# Redesigning a minibinder for a putative ABC transport system ATP-binding protein

The target is a putative ABC transport system ATP-binding protein from the Terrabacteria group.

Target sequence: MTALQNVLTAMEITGSSAKNKKAVALEMLQRVGISEMQARQKVLTLSGGQQQRVAIARALCCDAELIVADEPTGNLDEDTA

Starting binder: PSKKELLDAIFSVAREYSEQIDKLEKELKEAKSSPGGDPDEIAALLAMIDQLRETNMSIVRALMAAIRRYARSQ

Computed backbone of the complex, before any changes:
Amino acid sequence: MTALQNVLTAMEITGSSAKNKKAVALEMLQRVGISEMQARQKVLTLSGGQQQRVAIARALCCDAELIVADEPTGNLDEDTA
Amino acid sequence: PSKKELLDAIFSVAREYSEQIDKLEKELKEAKSSPGGDPDEIAALLAMIDQLRETNMSIVRALMAAIRRYARSQ
């Protein structure tokens, strides 16, 4: 199972409504420092630190509120103060 | 803190912990390859790696929960 497949499977199991789950997963993997090339590798061939980054990306992709906050539509930063 | 600051903290913590895990895994590989490798050292390194993974995910999930709380209170 590749890193990308690992994230996509989790998104489907948790019932993600994302329109393009592959694009969301790839973007989140890149934000945690997993390149597209690494995302296409089997998870077990990645370093332990890279595997941890994949686990974090997976958790973030399954949280709809985090995904909406990072949309590329040019939203201003939200202030929660 | 702002939602952006909470997101930035998640990515920073992920980077910090992943780098420490990689350092310990390098030490683990060296300990396993050394003549006369010490099984107590190997077990300690494995436990430290497991603890780093657990602590990292716990911190990340707490930051995610904080973001959800702010979203609800808007």

None of these binders has been made or tested, so every structure and binding effect here is a prediction.

## K3R, L7N and D22Y

With K3R, L7N and D22Y together, predicted binding drops sharply. In the starting binder's first helix, K3 rests against target A69, L7 grazes target L66 and D70, and D22 hydrogen-bonds to target S47 and the backbone of G49. The variant cannot be placed reliably on the target. A bulky tyrosine may not suit the polar niche at position 22, but any of the substitutions could be responsible. The starting design remains the incumbent, the best so far and the base for the next variant.

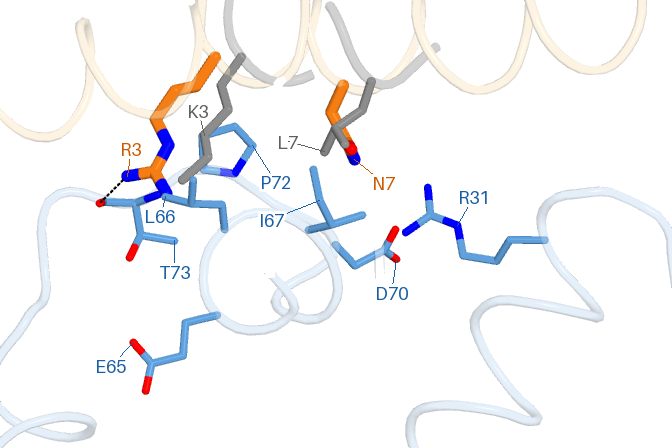
Binder substitutions K3R and L7N, with old side chains in gray, new ones in orange, and target residues including R31, L66 and D70 in blue. The close-ups each come from a single predicted structure, whose polar contacts are dashed; the text goes by what most predictions agree on, which may be fewer bonds.

## M57L

For the M57L variant, computed affinity declines. M57, on the binder's second helix, lies against target A55 and I56. Leucine keeps only I56, and binder M64 loses touch with target A59. The shorter, branched side chain probably fits this hydrophobic patch less well, and methionine stays.

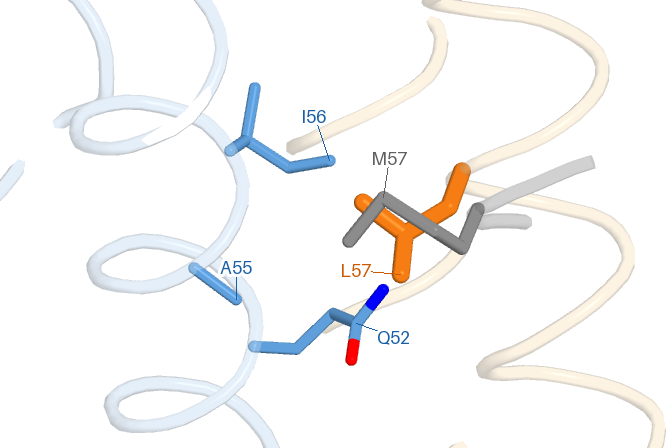
M57L beside target Q52, A55 and I56.

## Y70W

In the model, the Y70W variant looks like a better binder than the incumbent. Neither ring makes lasting contact with the target from this second-helix position. Binder K3 gains a hydrogen bond to the backbone of target A69, so the benefit may be indirect, though the contacts do not show how. Y70W is carried forward in the new incumbent.

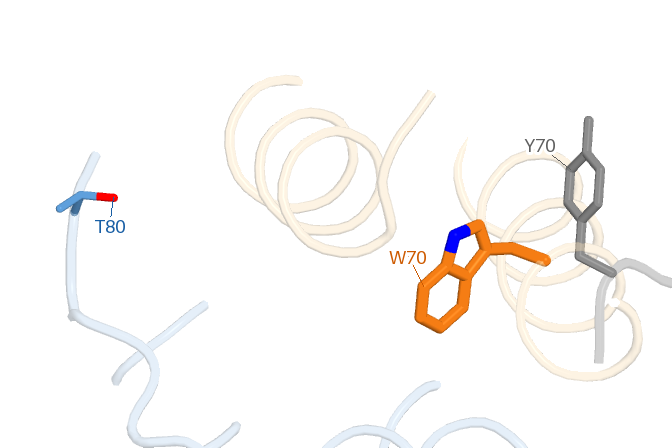
Y70W with target T80.

## K29R

K29R is predicted to leave the binder neither more nor less potent. It swaps one positive side chain for another at a first-helix site where neither engages the target, which likely explains the indifference. The incumbent keeps K29.

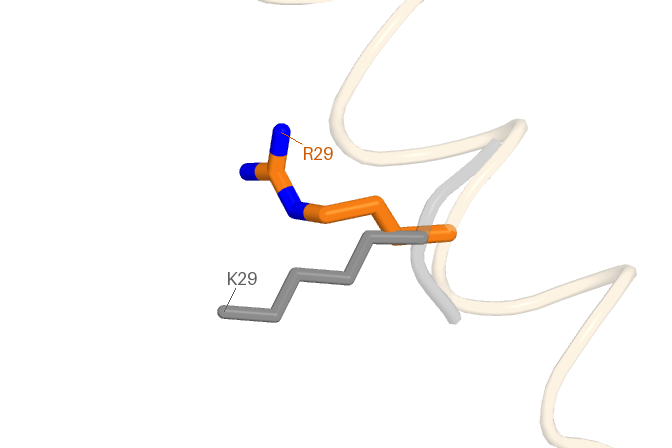
K29R, with no target residue near enough to draw.

## M57L, M64H and R68N

Combining M57L, M64H and R68N brings a large decrease in predicted binding. Leucine reaches both target A55 and I56 this time. Histidine keeps M64's contacts with target L60 and D63 but loses A59, while asparagine trades R68's salt bridges to target D63 and E65 for contact with target I67. Lost charge pairing and poorer hydrophobic packing could both contribute, and the set is dropped.

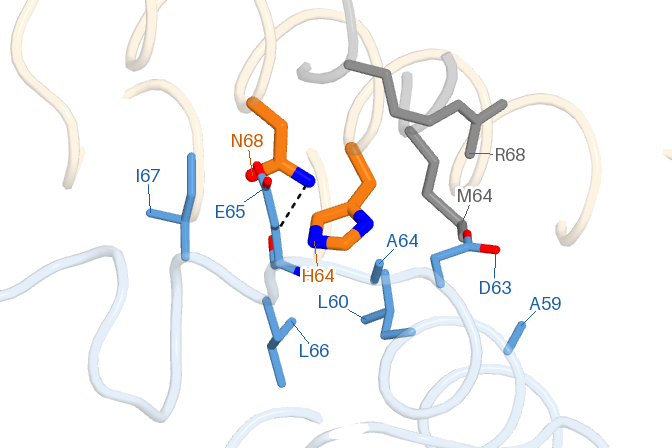
M64H and R68N among target A59, L60, D63, E65 and I67.

## S12A

For the S12A variant, modelled affinity holds steady. Neither serine nor alanine has a persistent target partner at this spot in the first helix. Alanine generally favors helices, but no advantage shows here, so S12 stays.

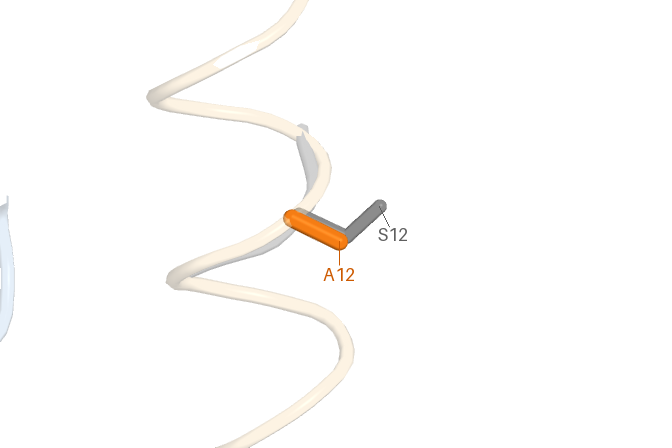
S12A, with no target residue within drawing range.

## S2N, R15D and A43R

The variant with S2N, R15D and A43R is predicted to bind neither better nor worse than the incumbent. Binder positions 2, in a loop, and 43, in the second helix, stay clear of the target. R15 lies against target R53, and aspartate turns that like-charge pairing into a salt bridge. Meanwhile, binder S18 shifts its hydrogen bond from target R53 to the backbone of target G49, and the binder's own R53 loses its backbone hydrogen bond to target Q52. Gains and losses may cancel, and the incumbent stands.

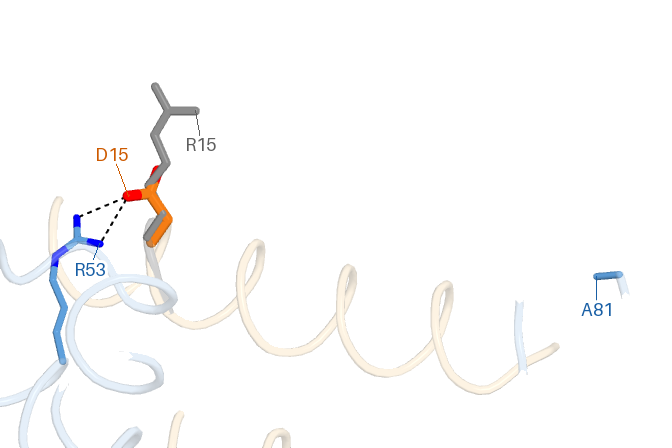
R15D near target R53 and A81.

## L7Y, N56E and M57L

L7Y, N56E and M57L render the binder much less potent in the model. Where L7 only grazes the target, tyrosine hydrogen-bonds to the backbone of target L66 and leans on D70. Glutamate keeps N56's hydrogen bond to target Q52 and adds packing against target Q52 and I56. However, binder position 57 lets go of target A55 and I56, and binder A14 also loses I56. The new contacts apparently cannot make up for that hydrophobic packing, and nothing is kept.

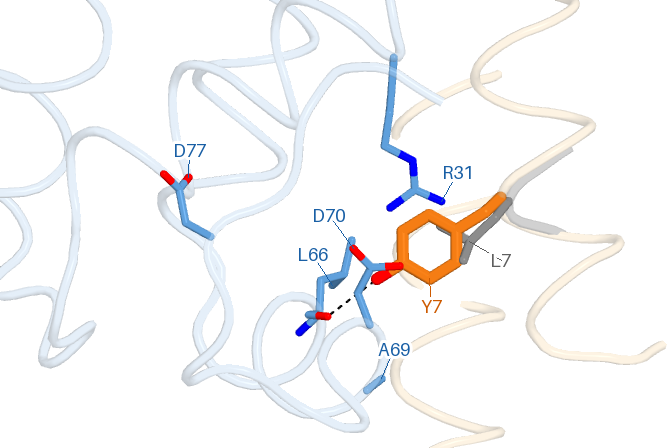
L7Y with target L66, A69 and D70.

## R15M, N56V and V60M

The predicted effect of R15M, N56V and V60M is a steep fall in binding. Binder position 15 now only brushes target R53, valine replaces the hydrogen bond to target Q52 with packing, and M60 reaches target L60 as well as I56. Elsewhere, binder F11 loses target L60, and binder R53 loosens its hold on target G48 and Q52. The longer M60 may crowd the interface, although its effect is not isolated. The incumbent is unchanged.

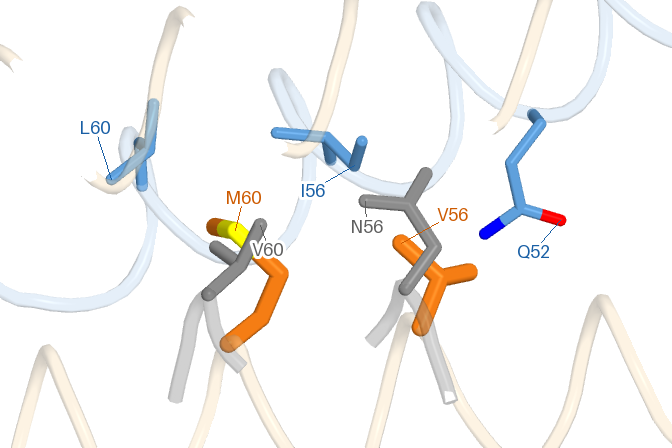
N56V and V60M facing target Q52, I56 and L60.

## M64K

For the M64K variant, computed affinity declines sharply. In the second helix, M64 nestles against target A59, L60 and D63. Lysine hydrogen-bonds to the backbone of A59 and touches target L60, D63 and L66, but forms no salt bridge, and binder M57 loses target A55. The likely cost is placing a charge in a largely hydrophobic patch. M64 is retained.

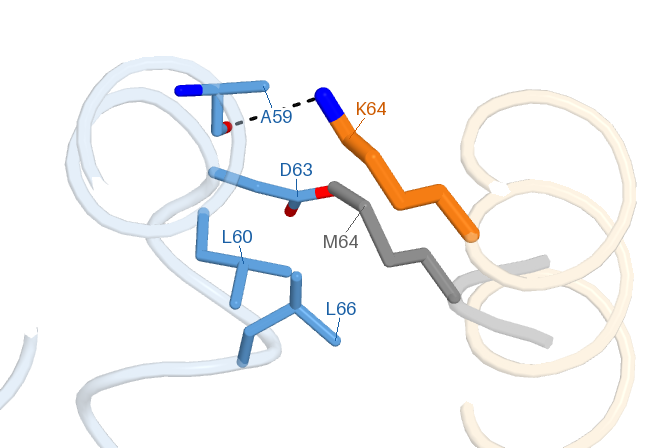
M64K among target A59, L60, D63 and L66.

## L7I, I10R and R15I

In the prediction, the variant with L7I, I10R and R15I looks like a far worse binder than the incumbent, and it is discarded. Beforehand, binder L7 grazes target L66 and D70, I10 sits on target L60, and R15 meets target R53. Afterwards there is no dependable bound structure to inspect. An arginine facing the hydrophobic L60 is a plausible culprit, but it is not tried alone.

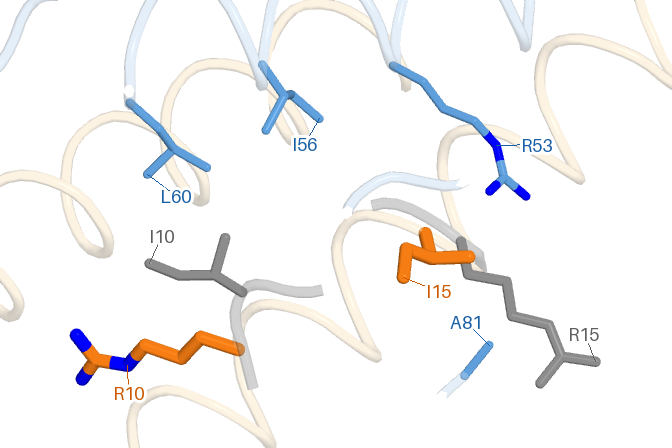
R15I and I10R, overlaid on the earlier design's pose, with target R53, I56 and L60.

## S18Y, E19D and R72K

S18Y, E19D and R72K are expected to make the binder far less potent. In the incumbent, S18 tucks against target G49 and R53 and hydrogen-bonds to the latter, E19 skims target R53, and R72 forms a salt bridge with target E65. The variant's placement is too uncertain to assign contacts. Tyrosine may be too large for the serine's space, though the other substitutions could share the blame. None is adopted.

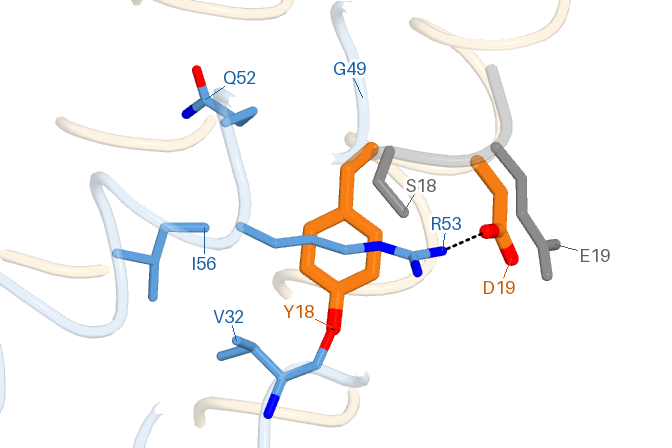
S18Y and E19D with target G49, Q52 and R53.

## R53L

R53L causes a large drop in predicted binding. From the second helix, binder R53 packs against target G48 and Q52 and hydrogen-bonds to both. Leucine retains the packing on Q52 and a bond made through its own backbone, but loses G48 and the side-chain hydrogen bonds. Binder N56 also loses its bond to Q52. Arginine's reach and polar tip appear important, and it stays.

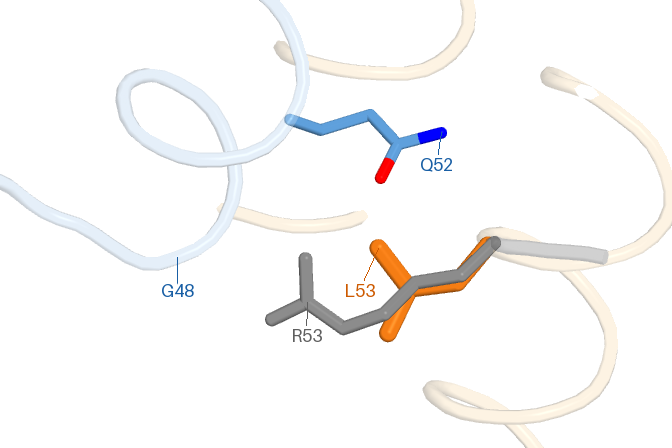
Binder R53L beside target G48 and Q52.

## M57F

For the M57F variant, modelled affinity declines. Phenylalanine touches target A55 and I56 just as methionine does, but binder R53 stops packing against target G48. Taken with M57L, this suggests that hydrophobicity is not enough and that methionine's flexible shape matters. The incumbent keeps M57.

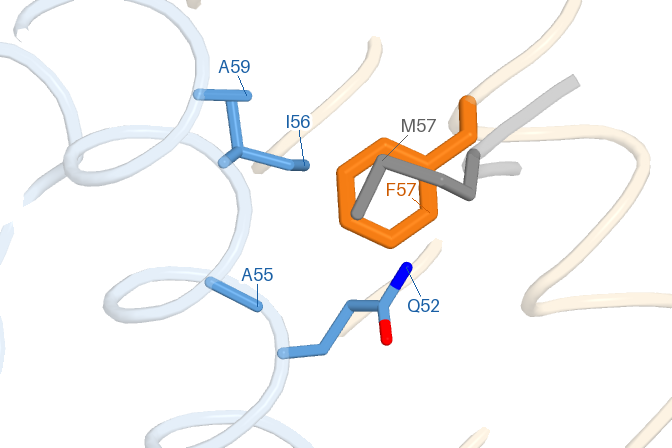
M57F with target Q52, A55, I56 and A59.

## R15I, E19D and A66R

The variant with R15I, E19D and A66R looks weaker than the incumbent in the model. Isoleucine preserves position 15's contact with target R53, D19 turns a glancing contact with that arginine into a salt bridge, and binder position 66 stays off the interface. Binder M64 gains target L66, while N56 loses its hydrogen bond to target Q52. These mixed changes do not clearly explain the decline. The variant is set aside.

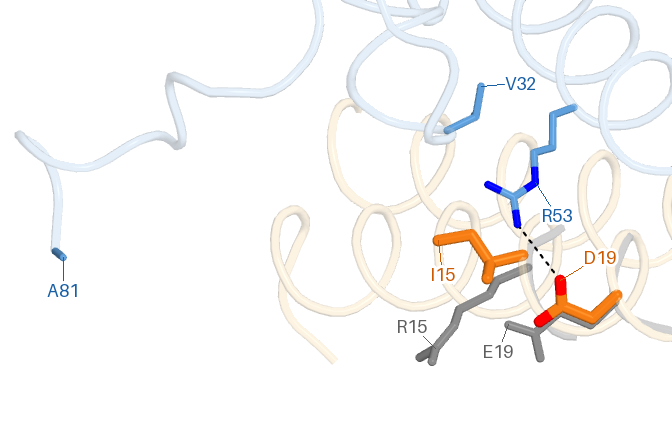
R15I and E19D near target V32 and R53.

## R68M

R68M lowers the binder's predicted potency. Late in the second helix, R68 forms salt bridges with target D63 and E65. Methionine still touches both but cannot pair with their negative charges, which points to the charge itself as useful. R68 remains.

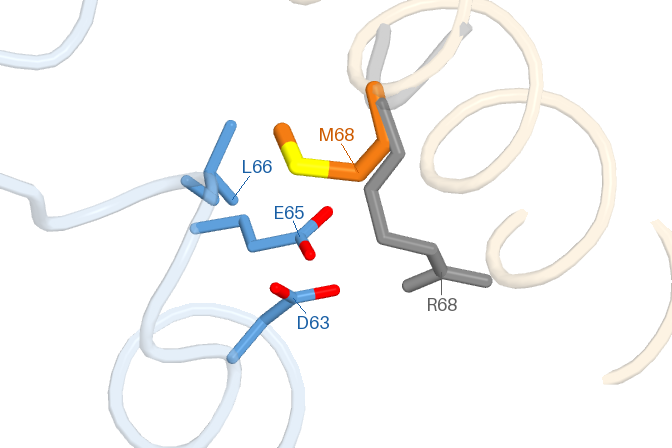
R68M beside target D63, E65 and L66.

## K3Y, R15I and E25L

With K3Y, R15I and E25L, computed binding falls steeply. Tyrosine exchanges K3's hydrogen bond to target A69 for bonds to target D70, and I15 touches target V32 as well as R53. Leucine sits against target G48 but cannot make E25's hydrogen bond to its backbone, and binder I21 and R53 both lose G48. Disruption around that glycine may outweigh the additions. The incumbent holds.

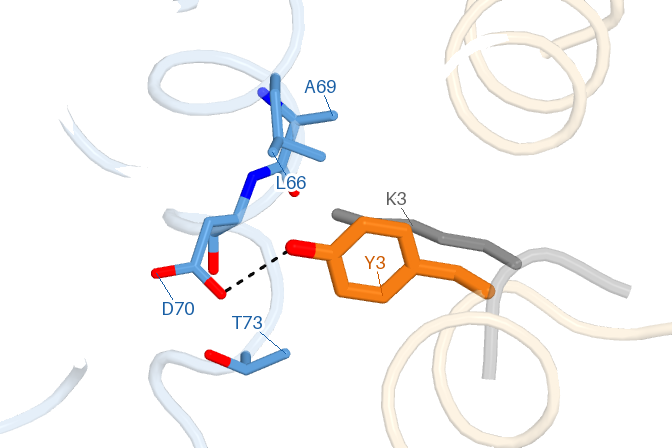
K3Y with target L66, A69, D70 and T73.

## F11V, E25K and R53D

For the variant with F11V, E25K and R53D, predicted affinity plunges, and no trustworthy complex emerges. Valine is much smaller than F11, which spans target M28, R31, V32 and L60. The other substitutions reverse the charges of binder residues that hydrogen-bond to the backbone of target G48. Each could be damaging, but their effects cannot be separated, and none is kept.

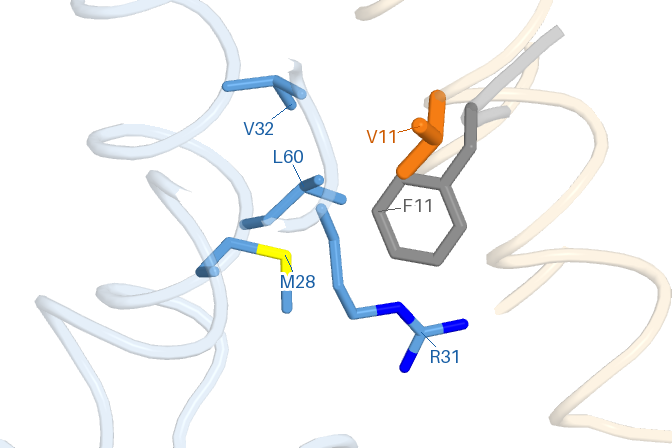
F11V facing target M28, R31, V32 and L60.

## R15D, N56A and A71L

The variant with R15D, N56A and A71L is predicted to bind better than the incumbent. D15 replaces packing against target R53 with a salt bridge, while A56 gives up the hydrogen bond to target Q52 and only brushes it. L71 reaches target N75, where alanine had no lasting contact. Binder K3 moves from target A69 to the backbone of N75, L7 gains target L76, and M64 gains target L66, although F11 loses target L60.

The same salt bridge brings no net gain alongside S2N and A43R, so the contacts around target N75 and L76 may matter, but no single substitution can take the credit. All three are carried forward.

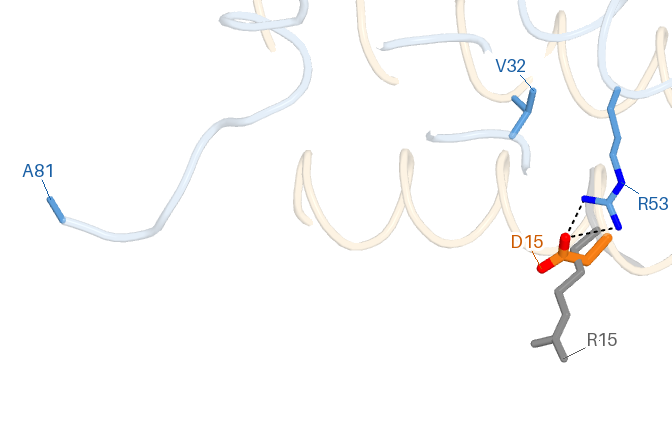
R15D with target V32, R53 and A81.

## The final design: R15D, N56A, Y70W and A71L

The best design overall carries these four substitutions. It is predicted to bind better than the starting binder, and its interface is modelled with confidence.

Final sequence: PSKKELLDAIFSVADEYSEQIDKLEKELKEAKSSPGGDPDEIAALLAMIDQLRETAMSIVRALMAAIRRWLRSQ

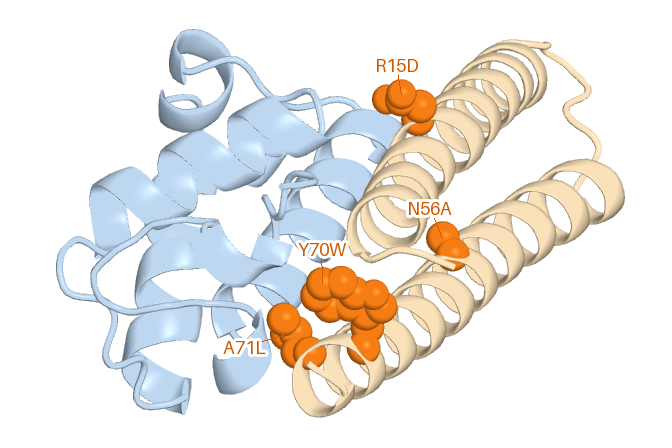
The final complex, with the target in pale blue, the binder in pale orange, and the side chains changed by R15D, N56A, Y70W and A71L as orange spheres.

## What this target wants from a binder

The predictions favor a hydrophobic center. Binder M57 and V60 cover target I56, while I10, M64 and I67 of the binder cover the patch formed by target A59, L60 and L66. Binder F11 lays its ring against target M28, R31 and V32. Methionine does better than leucine or phenylalanine at position 57, and far better than lysine at 64.

Around target S47, G48, G49 and Q52, the models favor hydrogen-bonding side chains: a small S18, acidic D22 and E25, and the binder's long R53, with I21 packing alongside. The evidence is clearest for binder R53, the only one of these changed alone.

Complementary charges flank the center. Binder R68 pairs with target D63 and E65 and outperforms neutral methionine, and binder R72 also pairs with E65. Binder D15 meets target R53, while binder K3, L7 and L71 engage the target stretch from G74 to L76. D15, A56 and L71 are supported only as a group, whereas W70 improves predicted binding by itself without a steady target contact.

The predictions argue against putting charge into the hydrophobic center or replacing the binder's arginines at 53 and 68 with nonpolar residues. More tentatively, since these changes come only in combinations, they disfavor bulky rings at 18 and 22, shrinking F11 and removing the acid at 25. Several variants gain new contacts and still fare much worse, so the predictions favor protecting the existing fit around target G48 and I56 before reaching for more.